Designing a minibinder for 3-oxoacyl-ACP synthase

Target, 3-oxoacyl-ACP synthase from Flavobacteriaceae: MNRKELKQLVLNVLNNQIEAIQKQISSLSEDAQNDAKSSAGDKHETGLAMMHLEQEKLNAKLIELLDMQQIALKLSENKTIEKVVLGSIVKTNKAVFYLSVPMQPVNYKNTQVFCVSVHAPLIQHLLNKEIGHQVTFNNIPYKILEIY

Starting binder: GEEEEEEEEEGGVRIRAVVKEFEGAEELFPDYRQLPGDISASALRRLQRIFSRIRKKLARAIERTSGSERRRLERMLDEVDTIMIYIEYKLDLA

Predicted structure:
């Protein structure tokens, strides 16, 4: 497992999502602007309210994605990591976790990797632990096999 | 004797029941790795309860089996664990 390659996979996913959201925001802003220009003031008052609610939703999602991008950009690529910490790849007997940002799993060299924040409940039980540590979480026994 | 035969038959019935329960639950979510992105937290918690119950029954059945049947049940338990990891992951994202 290569931390630099996995970090780049995460950044690619985030960048694609950010670009898509920015396009949606731009399109919605253009629609709202055109509606205001038509001067059909009371014709689409409900429609304008719906556009504002959607703008707020999209902006909040964009802020969340940008925050995740900043975290991902700072993830260590070359430092030797021997404990479960932010930026580590943790292989267990049950699953592989990349302690980065919460997003959908990524496929890395035919291995599914769960991208998780350090705040996830399972991860809180693994933090600062080393190879060989065992924990049972929600009745599932996890053992740390490798840390990259 | 007669009591021992009933226990063996009851054990076989419980194994068949848990296998049927697992197959029914898996049929609802044939590709748990691709759960709908908009699946609700309440639906996820319901699935979590279903598979948690199945896991408990499988673990008990494994304790009472050996050979190829045990290996089959162990593979089913691994599948349930994978499903429960995905459910937990989705709940954390929600």
């Amino acid at each position: 497992m290569n931390r630099k390659e996995l970090k780049q996979l995460v950044l690619n996913v985030l960048n694609n999502q950010i670009e898509a959201i920015q396009k949606q925001i731009s399109s919605l802003s253009e629609d709202a602007q055109n509606d205001a220009k038509s001067s059909a003031g009371d014709k689409h008052e409900t429609g304008l309210a719906m556009m504002h609610l959607e703008q707020e939703k999209l902006n909040a999602k964009l802020i969340e994605l940008l925050d995740m991008q900043q975290i991902a950009l700072k993830l260590s690529e070359n430092k030797t990591i021997e404990k479960v910490v932010l930026g580590s790849i943790v292989k267990t007997n049950k699953a592989v976790f990349y302690l980065s940002v919460p997003m959908q799993p990524v496929n890395y060299k035919n291995t599914q990797v769960f991208c998780v924040s350090v705040h996830a409940p399972l991860i809180q039980h693994l933090l600062n632990k080393e190879i060989g540590h065992q924990v049972t979480f929600n009745n599932i026994p996890y053992k740390i096999l490798e840390i990259y | 004797g007669e009591e021992e035969e009933e226990e063996e038959e009851e054990g076989g019935v419980r194994i068949r029941a848990v296998v049927k329960e697992f197959e029914g639950a898996e049929e609802l979510f044939p590709d748990y790795r691709q759960l709908p992105g908009d699946i609700s937290a309440s639906a996820l918690r319901r699935l979590q309860r279903i598979f948690s119950r199945i896991r408990k029954k499988l673990a008990r059945a494994i304790e009472r089996t050996s050979g190829s049947e045990r290996r089959r049940l162990e593979r089913m338990l691994d599948e349930v664990d994978t499903i429960m990891i995905y459910i937990e992951y989705k709940l954390d994202l929600a």

All structures and binding outcomes here are computed rather than measured.

Problem. In binder helix 3, a mutant has I to N at position 85 and Y to E at position 86. Is it predicted to bind more tightly or loosely than the starting design?

Solution. Far more loosely, with no reliable pose. I85 rests against target K94, A95, F114 and Y142, while Y86 touches target F114 and hydrogen-bonds to Q112. Polar replacements probably suit this largely hydrophobic patch poorly. The start remains the working design.

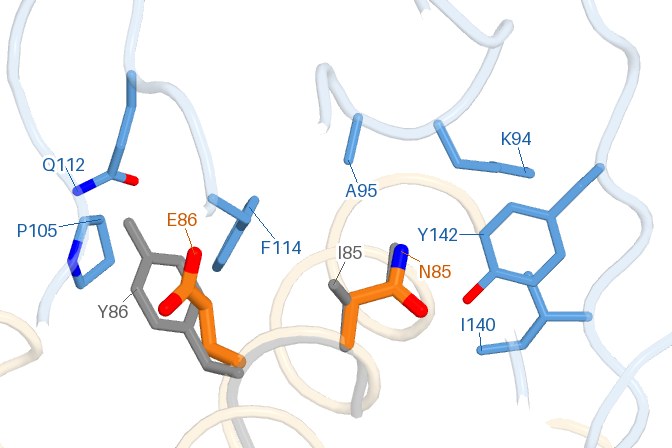
Substitutions at 85 and 86 on the earlier pose near target F114 and Y142, with old side chains gray, new ones orange and target residues blue. The close-ups each come from a single predicted structure, whose polar contacts are dashed; some don't hold up in repeat predictions, and the text doesn't count them.

Problem. Are Y to H at position 86, Y to R at 89 and L to F at 93 harmful or helpful?

Solution. Very harmful, by prediction, leaving no trustworthy pose. The original helix 3 residues together cover target P102 through P105 and F114 through V116. Putting charged arginine against this mostly nonpolar surface may be costly, but the substitutions cannot be separated.

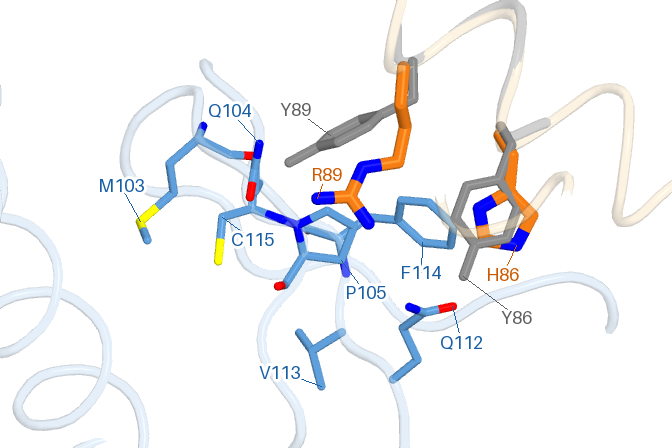
Substitutions at 86 and 89 on the earlier pose near target P105 and F114.

Problem. Should Y to S at position 89 be prioritized?

Solution. Yes, predicted binding rises greatly. Y89 spans target M103 through P105 and F114 through V116, hydrogen-bonding to the M103 and C115 backbones. S89 touches only F114, but binder M84, I85 and Y86 newly reach target N138, F97 and P105, respectively. The smaller side chain may let the whole helix settle better. This becomes the working design.

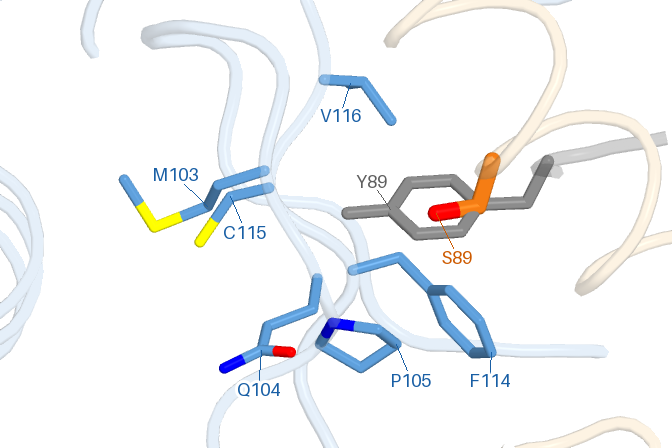
Y to S at 89 near target M103 and F114.

Problem. Does a mutant with Q to E at position 48, S to A at 52 and L to Q at 93 bind more tightly in the model?

Solution. Yes, and all three carry forward. In helix 2, E48 turns a glancing contact with target N138 into a hydrogen bond, while A52 gives up serine's bond to target N139. Q93 keeps leucine's contacts with target P102 and M103 and adds a hydrogen bond to the M103 backbone. The new bonds plausibly outweigh the lost one.

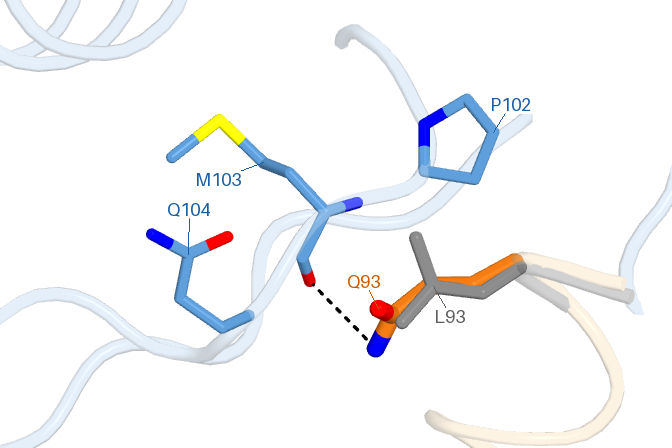
L to Q at 93 near target P102 and M103.

Problem. With R to E at position 55, K to P at 56 and D to N at 81, is predicted binding tighter or looser?

Solution. Much looser, without a dependable pose. R55 hydrogen-bonds to the target's N139 backbone and touches I140, and D81 forms a salt bridge with target K94. Neutral asparagine cannot preserve that charge pair, and proline may disrupt helix 2, although K56 has no steady contact.

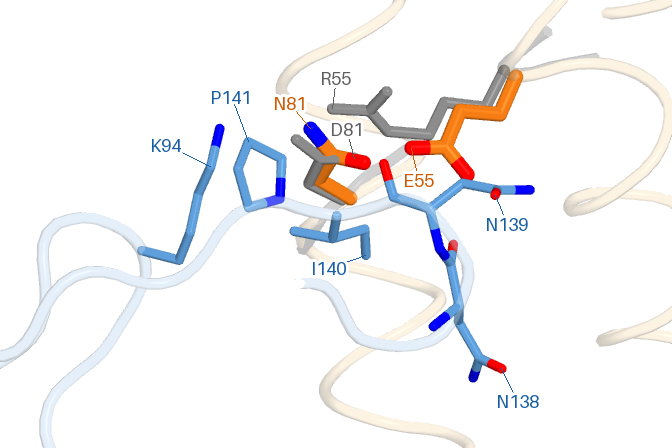
Substitutions at 55 and 81 on the earlier pose near target K94 and N139.

Problem. Are F to I at position 29, S to E at 42 and A to E at 43 harmful or helpful?

Solution. Helpful, the model suggests, and they join the working design. Position 29 lies in a loop and the others in helix 2. None steadily touches the target before or after, so contacts do not explain the gain.

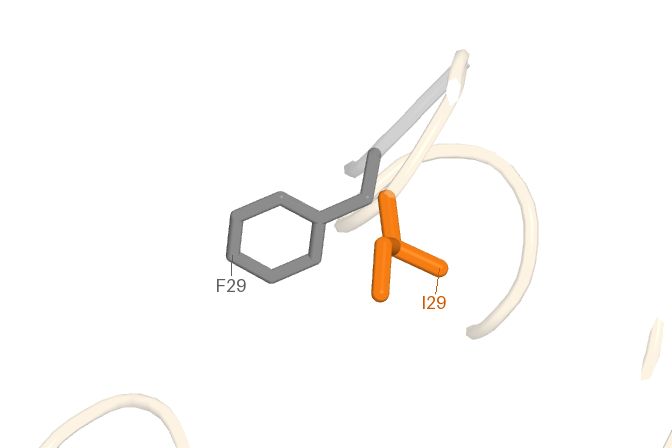
F to I at 29, with no target residue near enough to draw.

Problem. Should D to N at position 78, E to L at 88 and Q to A at 93 be prioritized?

Solution. No, predicted binding falls sharply. N78 gains a hydrogen bond to target K94, which aspartate only grazes, and L88 trades target F137 for L122. A93 still touches target P102 and M103 but loses the backbone hydrogen bond. That loss may contribute, though all three helix 3 substitutions remain suspects.

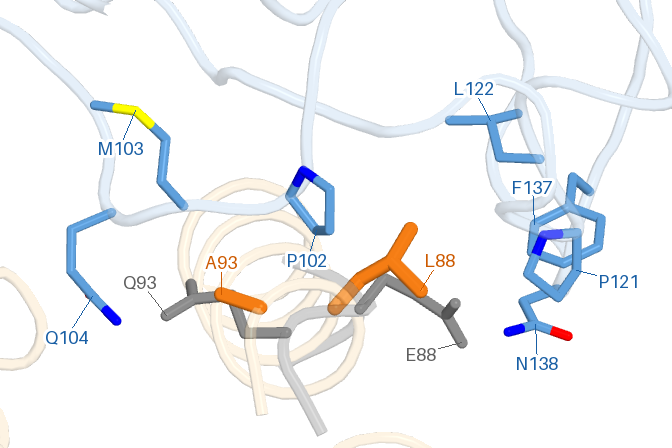
Substitutions at 88 and 93 near target M103, L122 and F137.

Problem. Does D to K at position 81 give tighter predicted binding?

Solution. No, it is far weaker, and no convincing pose emerges. D81 touches target I140 and pairs with K94. Lysine would replace that attraction with repulsion, the likely reason this single substitution costs so much.

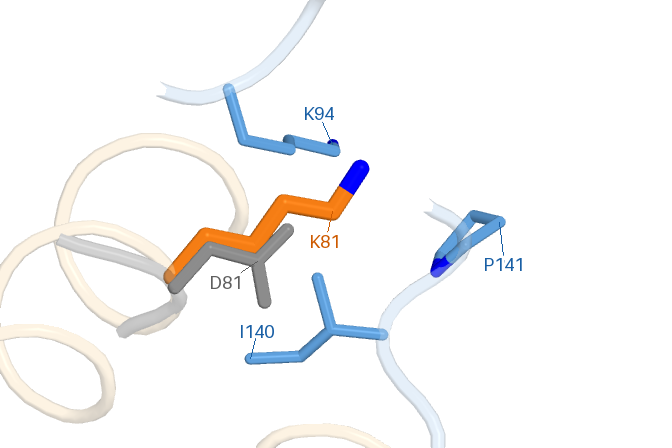
D to K at 81 on the earlier pose near target K94 and I140.

Problem. With I to W at position 85, S to N at 89 and Q to D at 93, is modelled binding tighter or looser?

Solution. Far looser, with the pose uncertain. I85 nestles among target K94, A95, F97, F114 and Y142, and S89 adjoins F114. Larger residues may crowd both sites, while the shorter aspartate may miss Q93's bond to the target's M103 backbone.

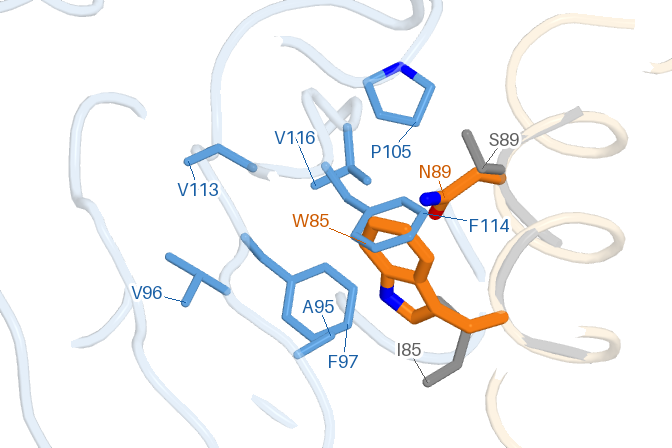
Substitutions at 85 and 89 on the earlier pose near target F97 and F114.

Problem. Are D to Y at position 78 and Q to K at 93 harmful or helpful?

Solution. Strongly harmful in the prediction, which finds no reliable pose. D78 only brushes target K94, whereas Q93 lies against target P102 and M103. Added bulk at the first site or positive charge at the second could be responsible.

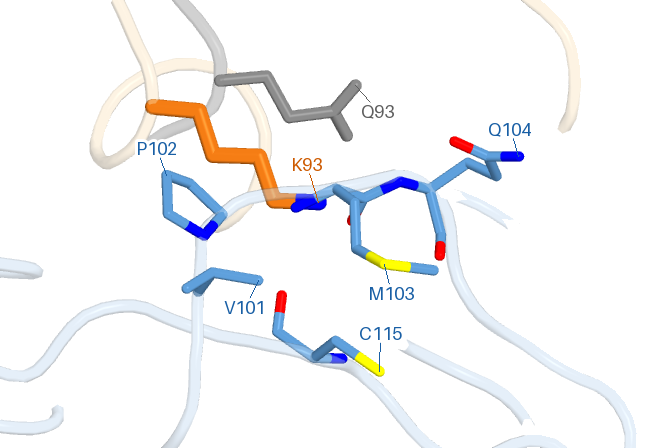
Q to K at 93 on the earlier pose near target P102 and M103.

Problem. Should Y to Q at position 86 be prioritized?

Solution. No, predicted binding falls. Glutamine retains contact with target F114 but loses tyrosine's contact with P105 and hydrogen bond to Q112. The ring and its hydroxyl appear to link these target residues in a way glutamine cannot.

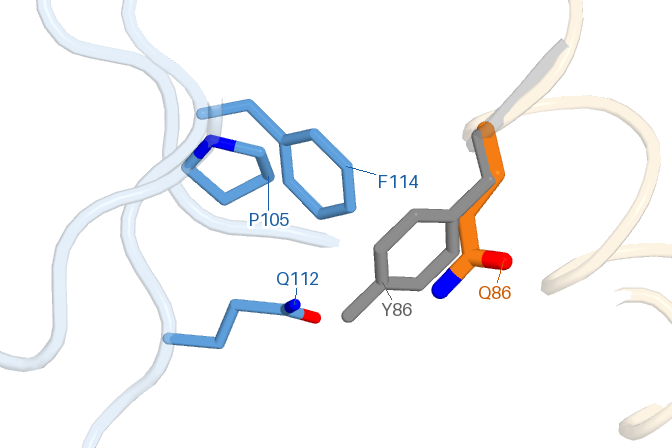
Y to Q at 86 near target P105, Q112 and F114.

Problem. Does a mutant with Q to L at position 34, E to A at 88 and Q to L at 93 bind more tightly in the model?

Solution. No, less tightly. Loop position 34 has no steady target contact either way. A88 lets go of target F137, and L93 touches target P102 and M103 without glutamine's hydrogen bond. Either loss might matter.

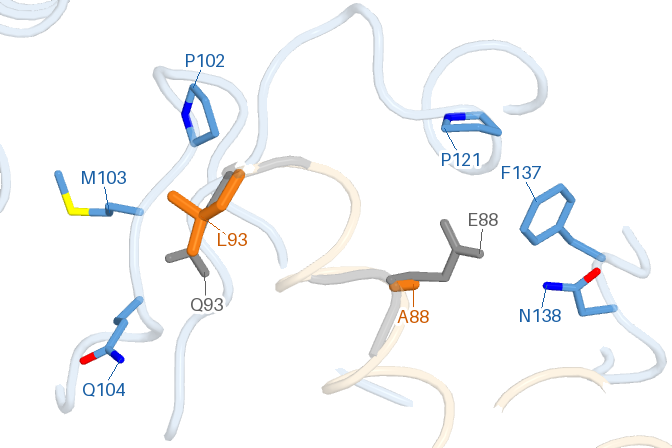
Substitutions at 88 and 93 near target M103 and F137.

Problem. With E to D at position 48, M to Q at 84 and I to L at 85, is predicted binding tighter or looser?

Solution. Much looser, lacking a credible pose. Aspartate may be too short for E48's bond to target N138. Glutamine puts a polar group where M84 meets target N138 and I140, and leucine reshapes the side chain facing target F114 and Y142. Even conservative-looking substitutions can be costly together.

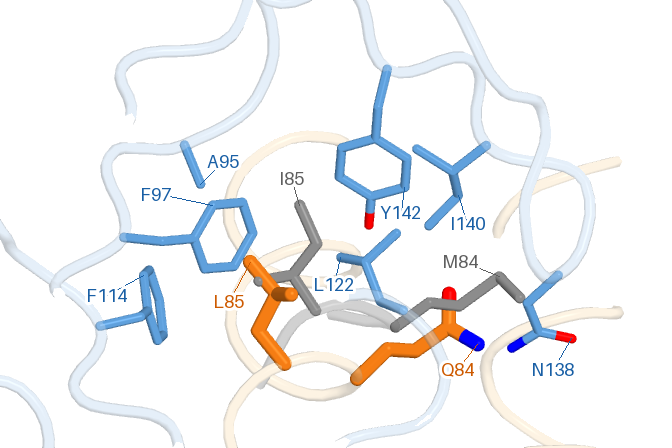
Substitutions at 84 and 85 on the earlier pose near target F114 and I140.

Problem. Are L to E at position 77 and M to L at 84 harmful or helpful?

Solution. Helpful, by prediction, and both carry forward. Position 77, in helix 3, has no steady target contact, and L84 keeps methionine's contacts with target N138 and I140. Binder E48 and A52 now press against N138, and A52's backbone hydrogen-bonds to target N139. Meanwhile R55 loses its bond to N139, and D92 loses contact with target A120. Better seating of helix 2 may explain the gain.

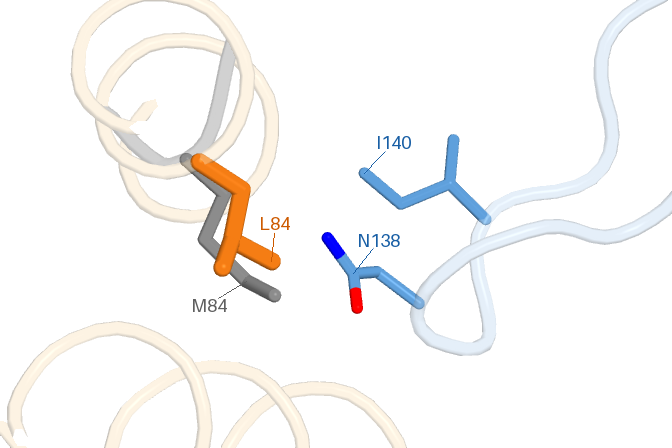
M to L at 84 near target N138 and I140.

Problem. Should E to D at position 48, D to E at 92 and Q to E at 93 be prioritized?

Solution. No, predicted binding drops steeply. D48 only grazes target N138, and binder A52 and K56 lose their contacts with the same loop. E92 keeps its hydrogen bonds to target S117 and reaches V116 and A120. E93 leaves target P102 and shifts its backbone bond from M103 to Q104. A new salt bridge between binder D78 and target K94 apparently cannot compensate for helix 2's weakened hold.

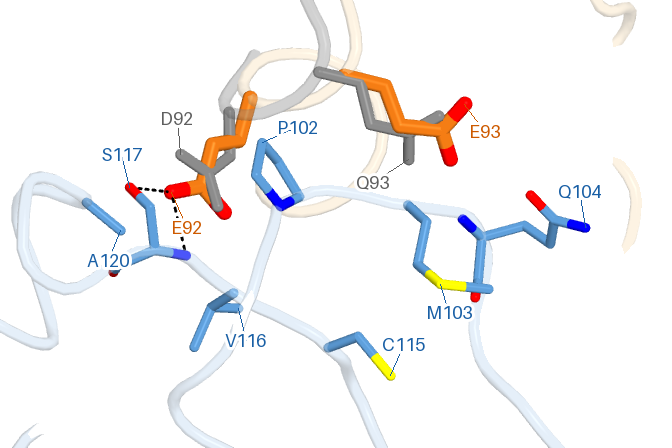
Substitutions at 92 and 93 near target Q104 and S117.

Problem. Does E to A at position 88 alone give tighter predicted binding?

Solution. No, about the same, so the working design keeps E88. Alanine loses target F137, while binder D92 regains target A120. The F137 contact seems dispensable, which points toward position 34 or 93 in the earlier mutant containing A88.

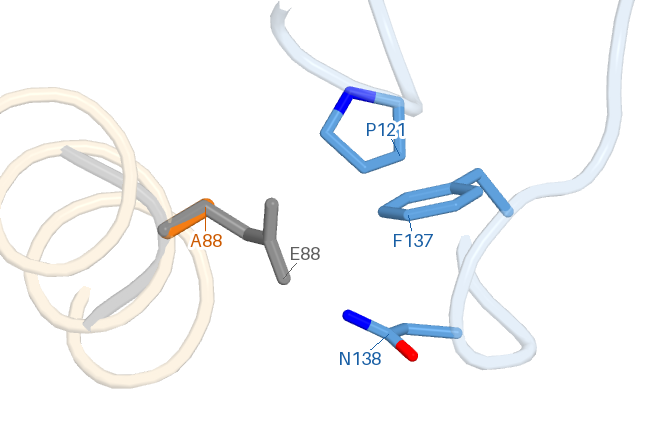
E to A at 88 near target F137.

Problem. With E to I at position 48 and D to K at 81, is predicted binding tighter or looser?

Solution. Far looser, with no dependable pose. Isoleucine cannot reproduce E48's hydrogen bond to target N138, and lysine removes the salt bridge with target K94. Since K81 is so damaging alone, this says little about I48.

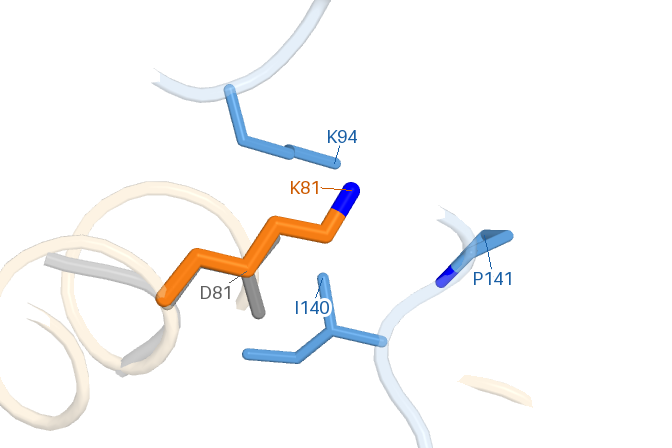
D to K at 81 on the earlier pose beside target K94 and I140.

Problem. Are I to P at position 39, A to S at 52 and Q to F at 93 harmful or helpful?

Solution. Harmful, the model suggests. Loop position 39 has no steady target contact either way. S52 adds hydrogen bonds to target N139 and the N138 backbone. F93 extends its packing to target Q104 but loses the M103 backbone bond. That loss, or proline's effect on the loop, may outweigh the new contacts.

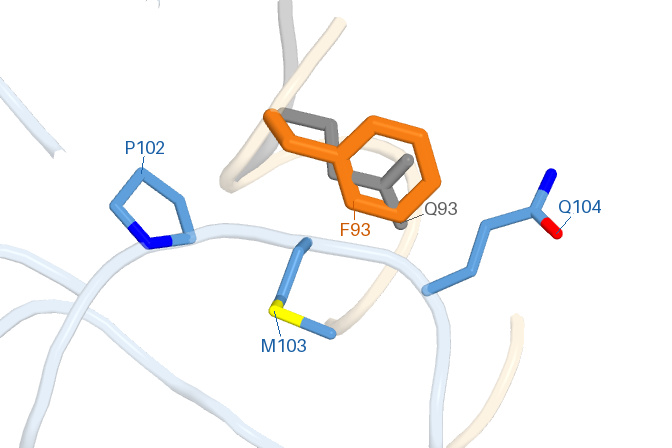
Q to F at 93 near target P102, M103 and Q104.

The best design is the working design that adds E77 and L84 to I29, E42, E43, E48, A52, S89 and Q93. Its modelled interface is confident, and it is predicted to bind far better than the start.

Final binder: GEEEEEEEEEGGVRIRAVVKEFEGAEELIPDYRQLPGDISAEELRRLERIFARIRKKLARAIERTSGSERRRLERMEDEVDTILIYIESKLDQA

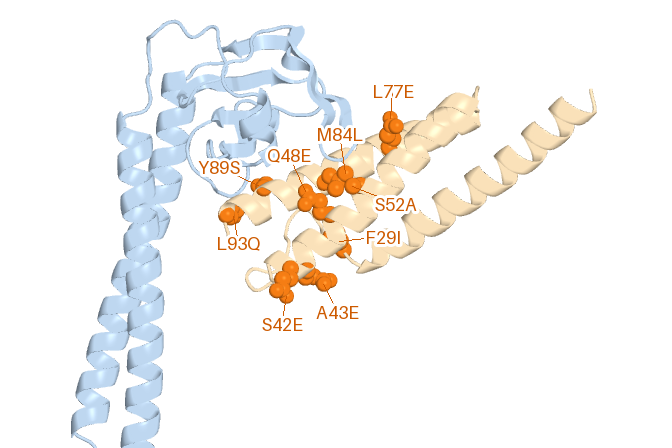
The final complex, with the target pale blue, the binder pale orange and side chains differing from the start as orange spheres.

For this target, the predictions favor a binder whose helix 3 carries most of the interface. Single substitutions support an acidic residue at 81 opposite target K94, tyrosine at 86 across target P105, Q112 and F114, and a small serine at 89. Position 88 tolerates alanine.

Grouped substitutions suggest, less firmly, hydrophobic L84 beside target I140, I85 against target F114 and Y142, and polar D92 and Q93 to hydrogen-bond with target S117 and the M103 backbone. In helix 2, they favor a long acidic E48 and a small A52 against target N138 and N139, with R55 and K56 also touching that loop. The predictions argue against lysine at 81, glutamine at 86 and bulk at 89, and more tentatively against reshaping 85 or shortening 48.